# Reading a minibinder's interface with inhibitor of apoptosis protein 2

A leucine at the start of a long target helix marked this site, meeting both a helix and a loop of the binder. The target was inhibitor of apoptosis protein 2 from Ditrysia, possibly a single domain of it, and the binder was a 75-residue minibinder.

Target sequence: MENESSLLFLVEERIKTFKNGPFNDKNKCNVRNMAEAGFYSVATGVEDADAAKCFLCGKELDGWESTDDPWIEHKSHAAQCAFVQLGKKEDDLLLSENLSVIKQYMINETKQMGEMAKEKMDKKAKSIQRKCLARK

Starting binder: MEPFIRMYEDFFDRLKEEVKERGRRHSISKSHPDLFRRAIEFRRYVQRLAREALREPERRRIERLLGIGPGAERR

The predicted pose of the binder on its target:
Amino acid sequence: MENESSLLFLVEERIKTFKNGPFNDKNKCNVRNMAEAGFYSVATGVEDADAAKCFLCGKELDGWESTDDPWIEHKSHAAQCAFVQLGKKEDDLLLSENLSVIKQYMINETKQMGEMAKEKMDKKAKSIQRKCLARK
Amino acid sequence: MEPFIRMYEDFFDRLKEEVKERGRRHSISKSHPDLFRRAIEFRRYVQRLAREALREPERRRIERLLGIGPGAERR
Repeated sequence: MENESSLLFLVEERIKTFKNGPFNDKNKCNVRNMAEAGFYSVATGVEDADAAKCFLCGKELDGWESTDDPWIEHKSHAAQCAFVQLGKKEDDLLLSENLSVIKQYMINETKQMGEMAKEKMDKKAKSIQRKCLARK
Repeated sequence: MEPFIRMYEDFFDRLKEEVKERGRRHSISKSHPDLFRRAIEFRRYVQRLAREALREPERRRIERLLGIGPGAERR
């Protein structure tokens, strides 16, 4: 709730998430092409080093091969994604299209914030209830 | 959530009307820093309202589970 700096609707911010991953910039499946297709890294370690998620639709993919085209993979797995339906690099978007993408990102982020807050409160209530019963 | 979604829709509809742009555009954070800042500030405002709205129903739900609080829940 204190993190107000999530800017994953910016391609340069998505690029920054790809640290020490298996993507080689000489291949078609490289960091910039991944980020331009809407992906950011969600890798947590070596076993999921290429795990990537779309900033807008939330589709998560792994098992990337050097010859994959990130746009084609995104469209194949999530044809209804609003970013896929635009099908353009960030710099090729009309300003109105860019604003629509940012709007939807912020709506999604706000919804997810509410869902996480509800889950946190549910866990806290069960912990308190368990402690009250245990005293007896 | 519908009221907060509507707030985003109304805000961005107004921004689109202000710009009335037809050509290709570069990064909004670099080419339109004022619009970018306004959108970030608006997000902060909406998220604060949403957090406040979520706390009251969840607080009452927790109070019912524990058998404490005002006890005014009848529906």

All structures and effects on binding were computed, not measured. Each design was made by mutating the current lead, initially the starting binder, and was judged against it.

## The helical core

The predicted binding outlook for A39G was neutral, and the lead stood. This position in binder helix 2 only grazed target Met106 as either alanine or glycine. A backbone hydrogen bond appeared between binder Arg24 and target Leu95, without evident benefit.

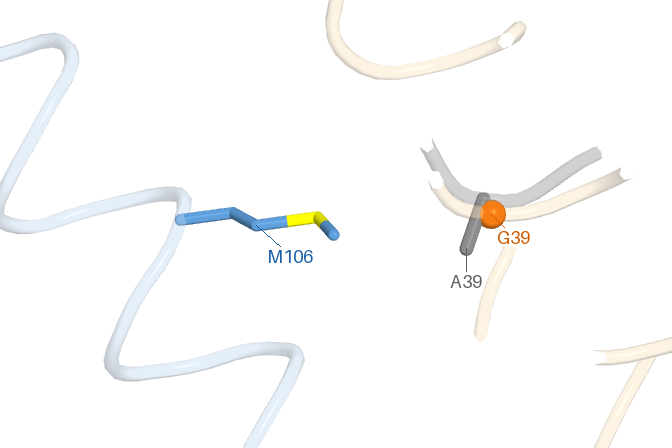
A39G beside target Met106, with the old side chain in gray, the new in orange and target residues in blue. Each close-up shows one of several predicted models, with close polar atoms joined by dashes; some don't hold up in repeat predictions, and the text doesn't count them.

Checked in silico, F12W with I40F looked like a large downgrade. In binder helix 1, Phe12 had nestled among target Leu99, Ile102, Lys103 and Met106, while Ile40 in helix 2 had skimmed target Leu7, Phe9 and Met106. The mutant could not be placed reliably on the target. The larger side chains may have crowded the core, but neither could be blamed alone.

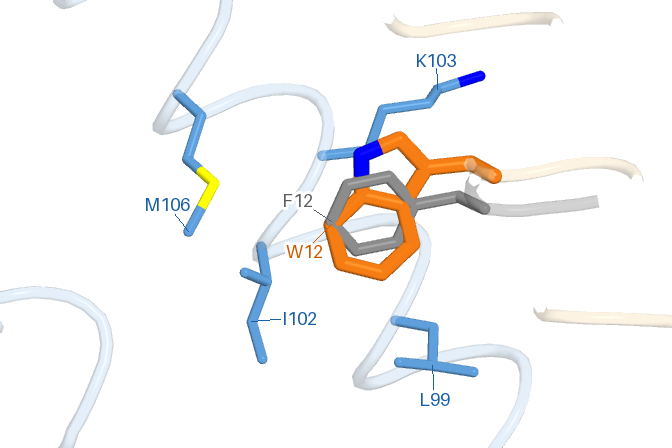
F12W with target Leu99, Ile102, Lys103 and Met106.

## The loop and its flanking helices

Adding R24E was predicted to tighten binding, and this design became the current lead. In the binder loop, Arg24 had brushed target Asp91 and Leu94, whereas Glu24 formed a backbone-to-backbone hydrogen bond with target Leu95. Binder Arg61 lost its salt bridge to target Asp122, and binder Leu66 left target Ile128. Since the same backbone bond had accompanied A39G without benefit, it did not fully explain the gain.

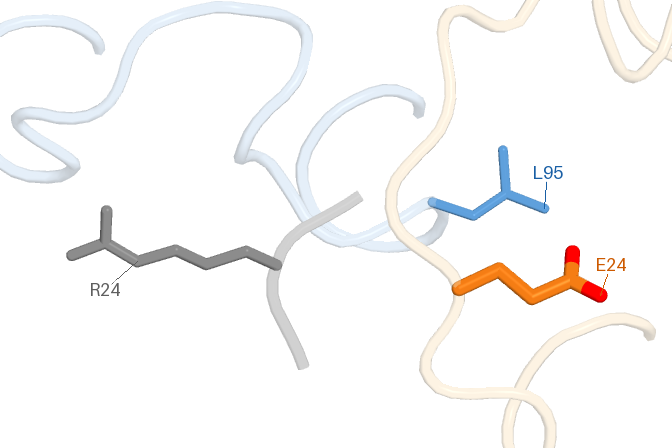
R24E near target Leu95, with the old binder laid onto the new pose.

Judged against the current lead, V19I with Q47L diminished predicted binding. Binder Ile19 kept valine's contact with target Leu95 and added Leu99. Binder Leu47 lay against target Thr110 and Met113 but could not make glutamine's hydrogen bond to target Glu109. Among other shifts, binder Arg43 lost its bond to the target Ser6 backbone, while binder Arg61 regained its salt bridge. The lost hydrogen bonds may have outweighed the gains, though neither mutation was tested alone.

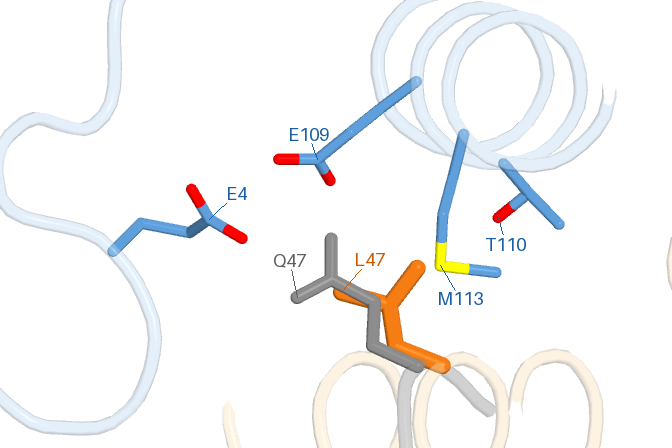
Q47L with target Glu4, Glu109, Thr110 and Met113.

For I40S, computed affinity declined from that of the current lead. Binder Ile40 had only lightly touched target Leu7, Phe9 and Met106, and serine kept no consistent contact. A small polar side chain probably suited this oily patch poorly.

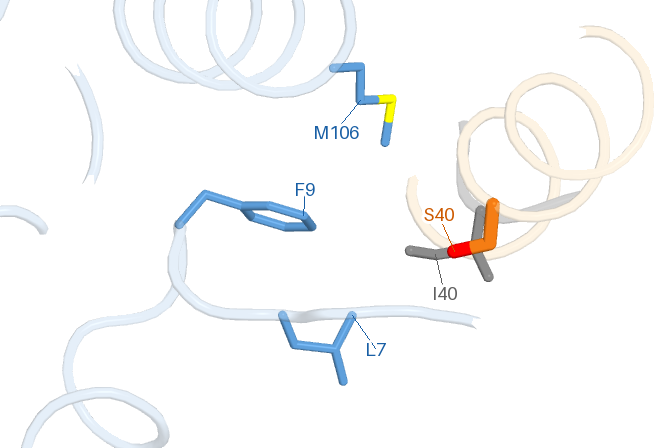
I40S with target Leu7, Phe9 and Met106.

With I5Y in the binder, affinity was expected to hold steady, and the mutation was not kept. Tyrosine rested on target Ile107 and Lys111 as isoleucine had, while binder Met1 slipped off that lysine. The larger ring found no new partner.

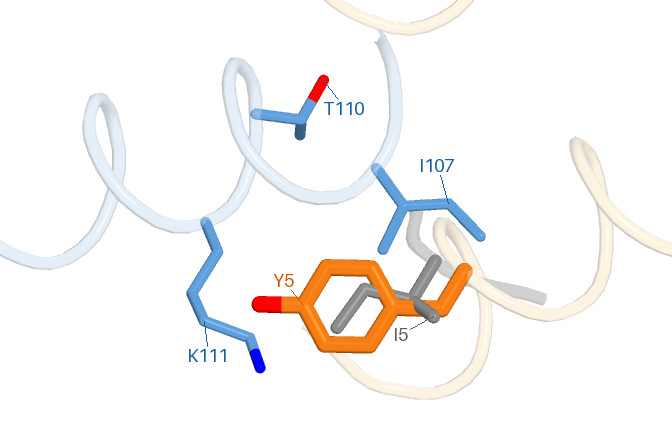
I5Y with target Ile107, Thr110 and Lys111.

The modelled binding outlook for F36L was positive, and it joined R24E in the lead. Binder Phe36 had covered target Leu7, Phe9 and Leu10, of which leucine kept only Phe9. However, binder Ile40 now reached target Leu7, binder Arg43 met target Ser5, and binder Gln47 hydrogen-bonded to target Thr110. The smaller side chain may have let helix 2 settle more comfortably.

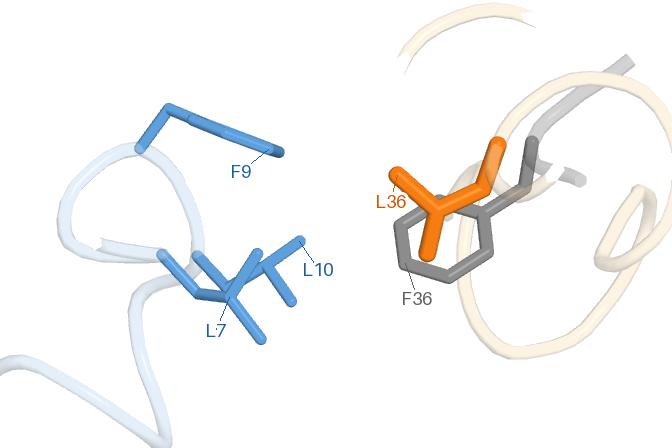
F36L with target Leu7, Phe9 and Leu10.

## The loop and the far end of helix 2

In silico, G23N with R25P looked like an upgrade, and both were carried forward. Binder Gly23 had scarcely reached target Leu94, but Asn23 hydrogen-bonded to the target backbone at Leu95 and Ser96 and to the Ser96 side chain. Binder Pro25 kept arginine's contact with target Asp92 and added Leu94, while binder Gln47 lost its bond to target Thr110. Asparagine's amide can anchor exposed backbone and proline can stiffen a loop, but their contributions were not separated.

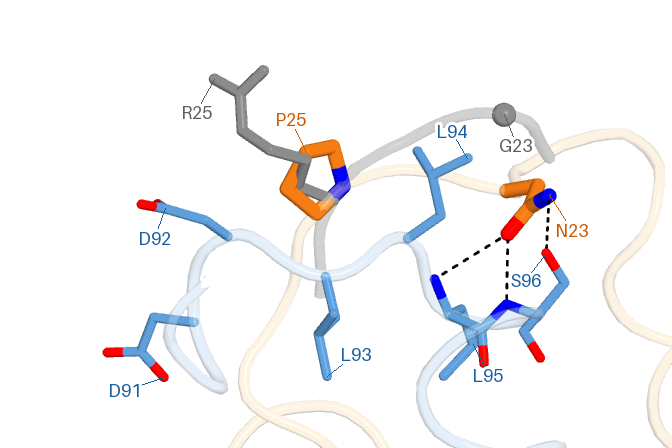
G23N and R25P along the target stretch from Asp91 to Ser96.

Adding I28G and R55H was predicted to weaken binding. Binder Ile28 had sat against target Leu95, Asn98, Leu99 and Ile102, whereas glycine merely grazed target Asp91. Hydrogen bonds from binder Tyr8 to target Thr110 and from binder Asn23 to the target Leu95 backbone also vanished. Neither residue at binder position 55 held a steady contact, so losing the hydrophobic isoleucine was the likelier cause, though unproven.

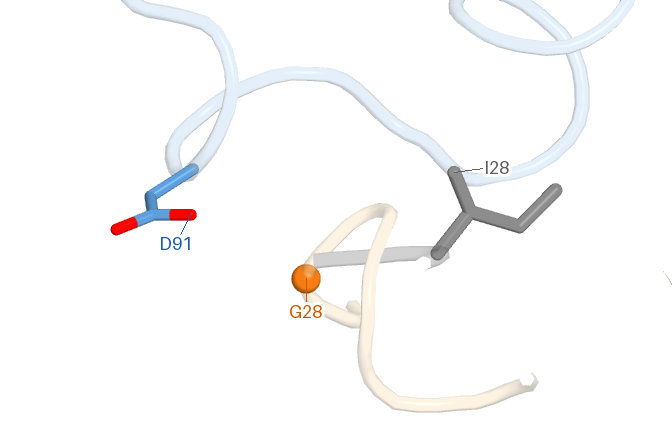
I28G near target Asp91, with the old binder laid onto the new pose.

Relative to the current lead, S29V with R51Y conferred essentially no change in predicted binding. Binder Val29 leaned more fully on target Leu10 than serine had, and binder Tyr51 traded arginine's contact with target Met113 for Ala117 and Met121. Binder Gln47 regained its bond to target Thr110. The added contacts brought no clear advantage, and neither mutation was kept.

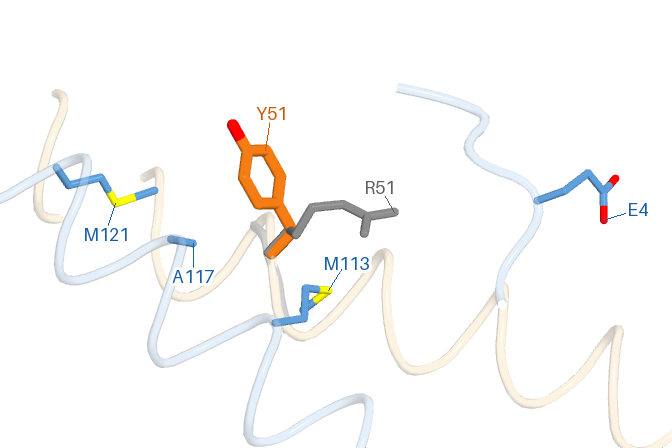
R51Y with target Glu4, Met113, Ala117 and Met121.

For the reversal E24R, computed affinity did not depart appreciably from the lead's, so Glu24 stayed. Both residues bonded to target Leu95 through backbone atoms. Glutamate's earlier advantage thus seemed to depend on context, perhaps fading once binder Asn23 and Pro25 shaped the loop.

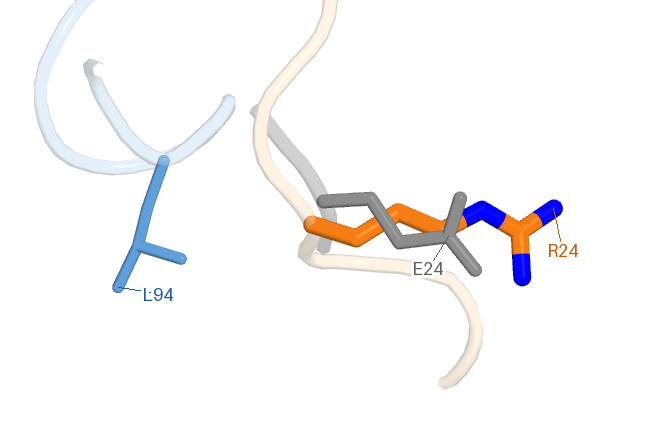
E24R beside target Leu94.

With L65F, the binder's affinity was expected to stay level, and the lead was unchanged. Binder Leu65 had only skirted target Ala125 and Gln129, and phenylalanine found no lasting partner. A salt bridge from binder Arg61 to target Asp122 was lost at no apparent cost, suggesting that this end of the helix contributed little.

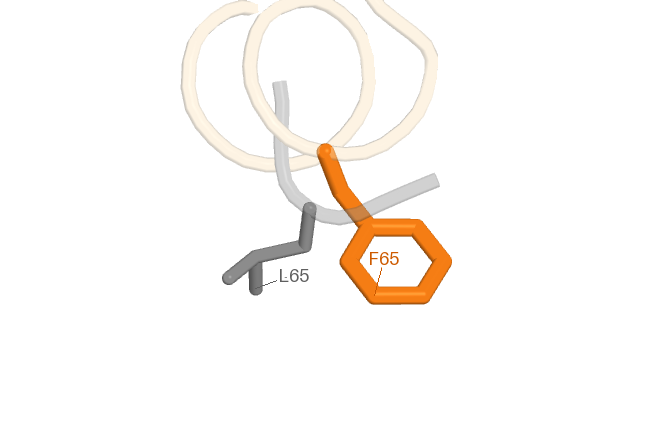
L65F, with the old binder laid onto the new pose and no target residue close enough to draw.

The predicted outlook for L54Q was neutral, and it was not retained. Binder Leu54 had lain over target Gly114, while glutamine hovered near target Met113, Gly114, Ala117 and Lys118. Elsewhere, binder His26 gained a backbone bond to target Leu93 and binder Leu65 met target Ala125, possibly offsetting the looser fit.

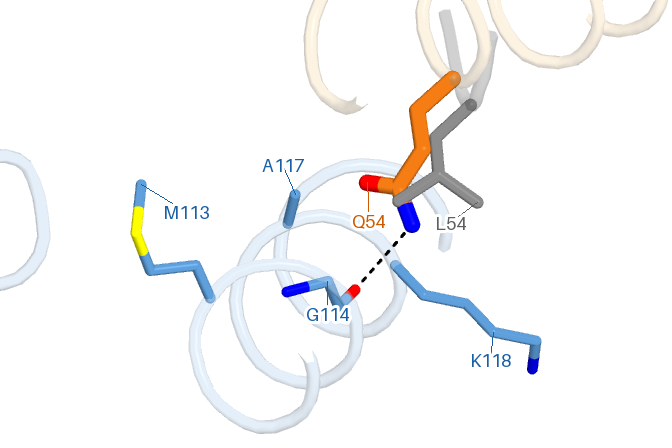
L54Q with target Met113, Gly114, Ala117 and Lys118.

## The loop backbone and the middle of helix 2

Checked computationally, H26A looked like an upgrade and entered the lead. Binder His26 had made glancing contact with target Glu90, Asp91, Leu93 and Asn98. Alanine used its backbone to hydrogen-bond to target Asn98 and to the backbone of target Leu93. Removing the ring may have let the main chains fit together better.

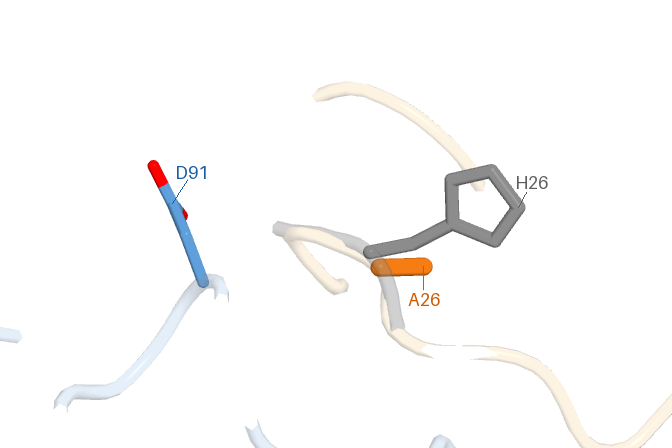
H26A beside target Asp91.

Adding A26N was predicted to make no real difference to binding, so Ala26 stayed. Asparagine preserved alanine's backbone bonds and added another to target Asp91, which also formed a salt bridge with binder Lys30. Such polar contacts compete with water, which might explain the lack of benefit.

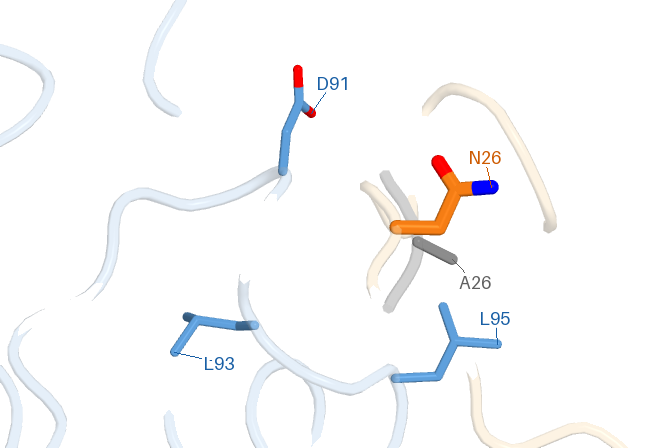
A26N with target Asp91, Leu93 and Leu95.

Judged against the current lead, R43F left modelled binding about the same and was not adopted. Binder Arg43 had touched target Ser5 and Met106, bonded to the target Ser6 backbone and formed a salt bridge with target Glu109. Phenylalanine simply rested against Met106 and Glu109. Binder Gln47 lost its bond to that glutamate, while binder Leu36 reached target Leu10. Nonpolar contact may have compensated for the lost polar network.

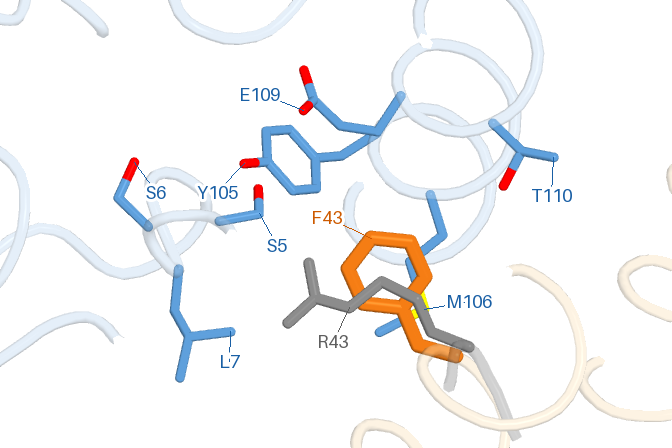
R43F with target Ser5, Ser6, Leu7, Tyr105, Met106, Glu109 and Thr110.

## The whole interface

The best design carried G23N, R24E, R25P, H26A and F36L. Its predicted binding was far better than the starting binder's, and its interface was modelled with confidence.

Final binder: MEPFIRMYEDFFDRLKEEVKERNEPASISKSHPDLLRRAIEFRRYVQRLAREALREPERRRIERLLGIGPGAERR

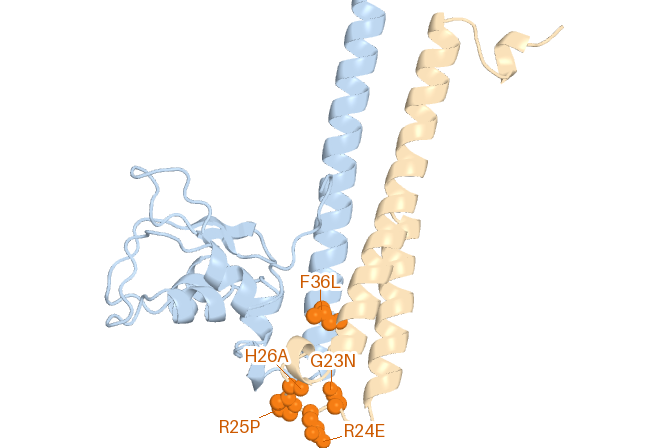
The final complex, with the target in pale blue, the binder in pale orange and side chains that differ from the start as orange spheres.

The predictions favored a hydrophobic core, with binder Phe12 and Ile28 against the target surface around Leu99 and Ile102, and medium-sized aliphatic side chains at binder positions 36 and 40 against target Phe9 and Leu7. In the binder loop, they favored Asn23 together with Pro25, and alanine or asparagine at 26, allowing hydrogen bonds along the target backbone from Leu93 to Ser96. Binder Tyr8 and Gln47 added polar links to target Thr110 and Glu109, respectively, while binder positions 5, 29, 39, 43, 51, 54 and 65 tolerated the replacements tried, as did 24 in the remodelled loop.

The predictions argued against enlarging binder positions 12 and 40 together, placing serine at 40, and the pairs I28G with R55H and V19I with Q47L. Overall, they favored a filled but uncrowded core beside a loop fitted closely to the target's backbone.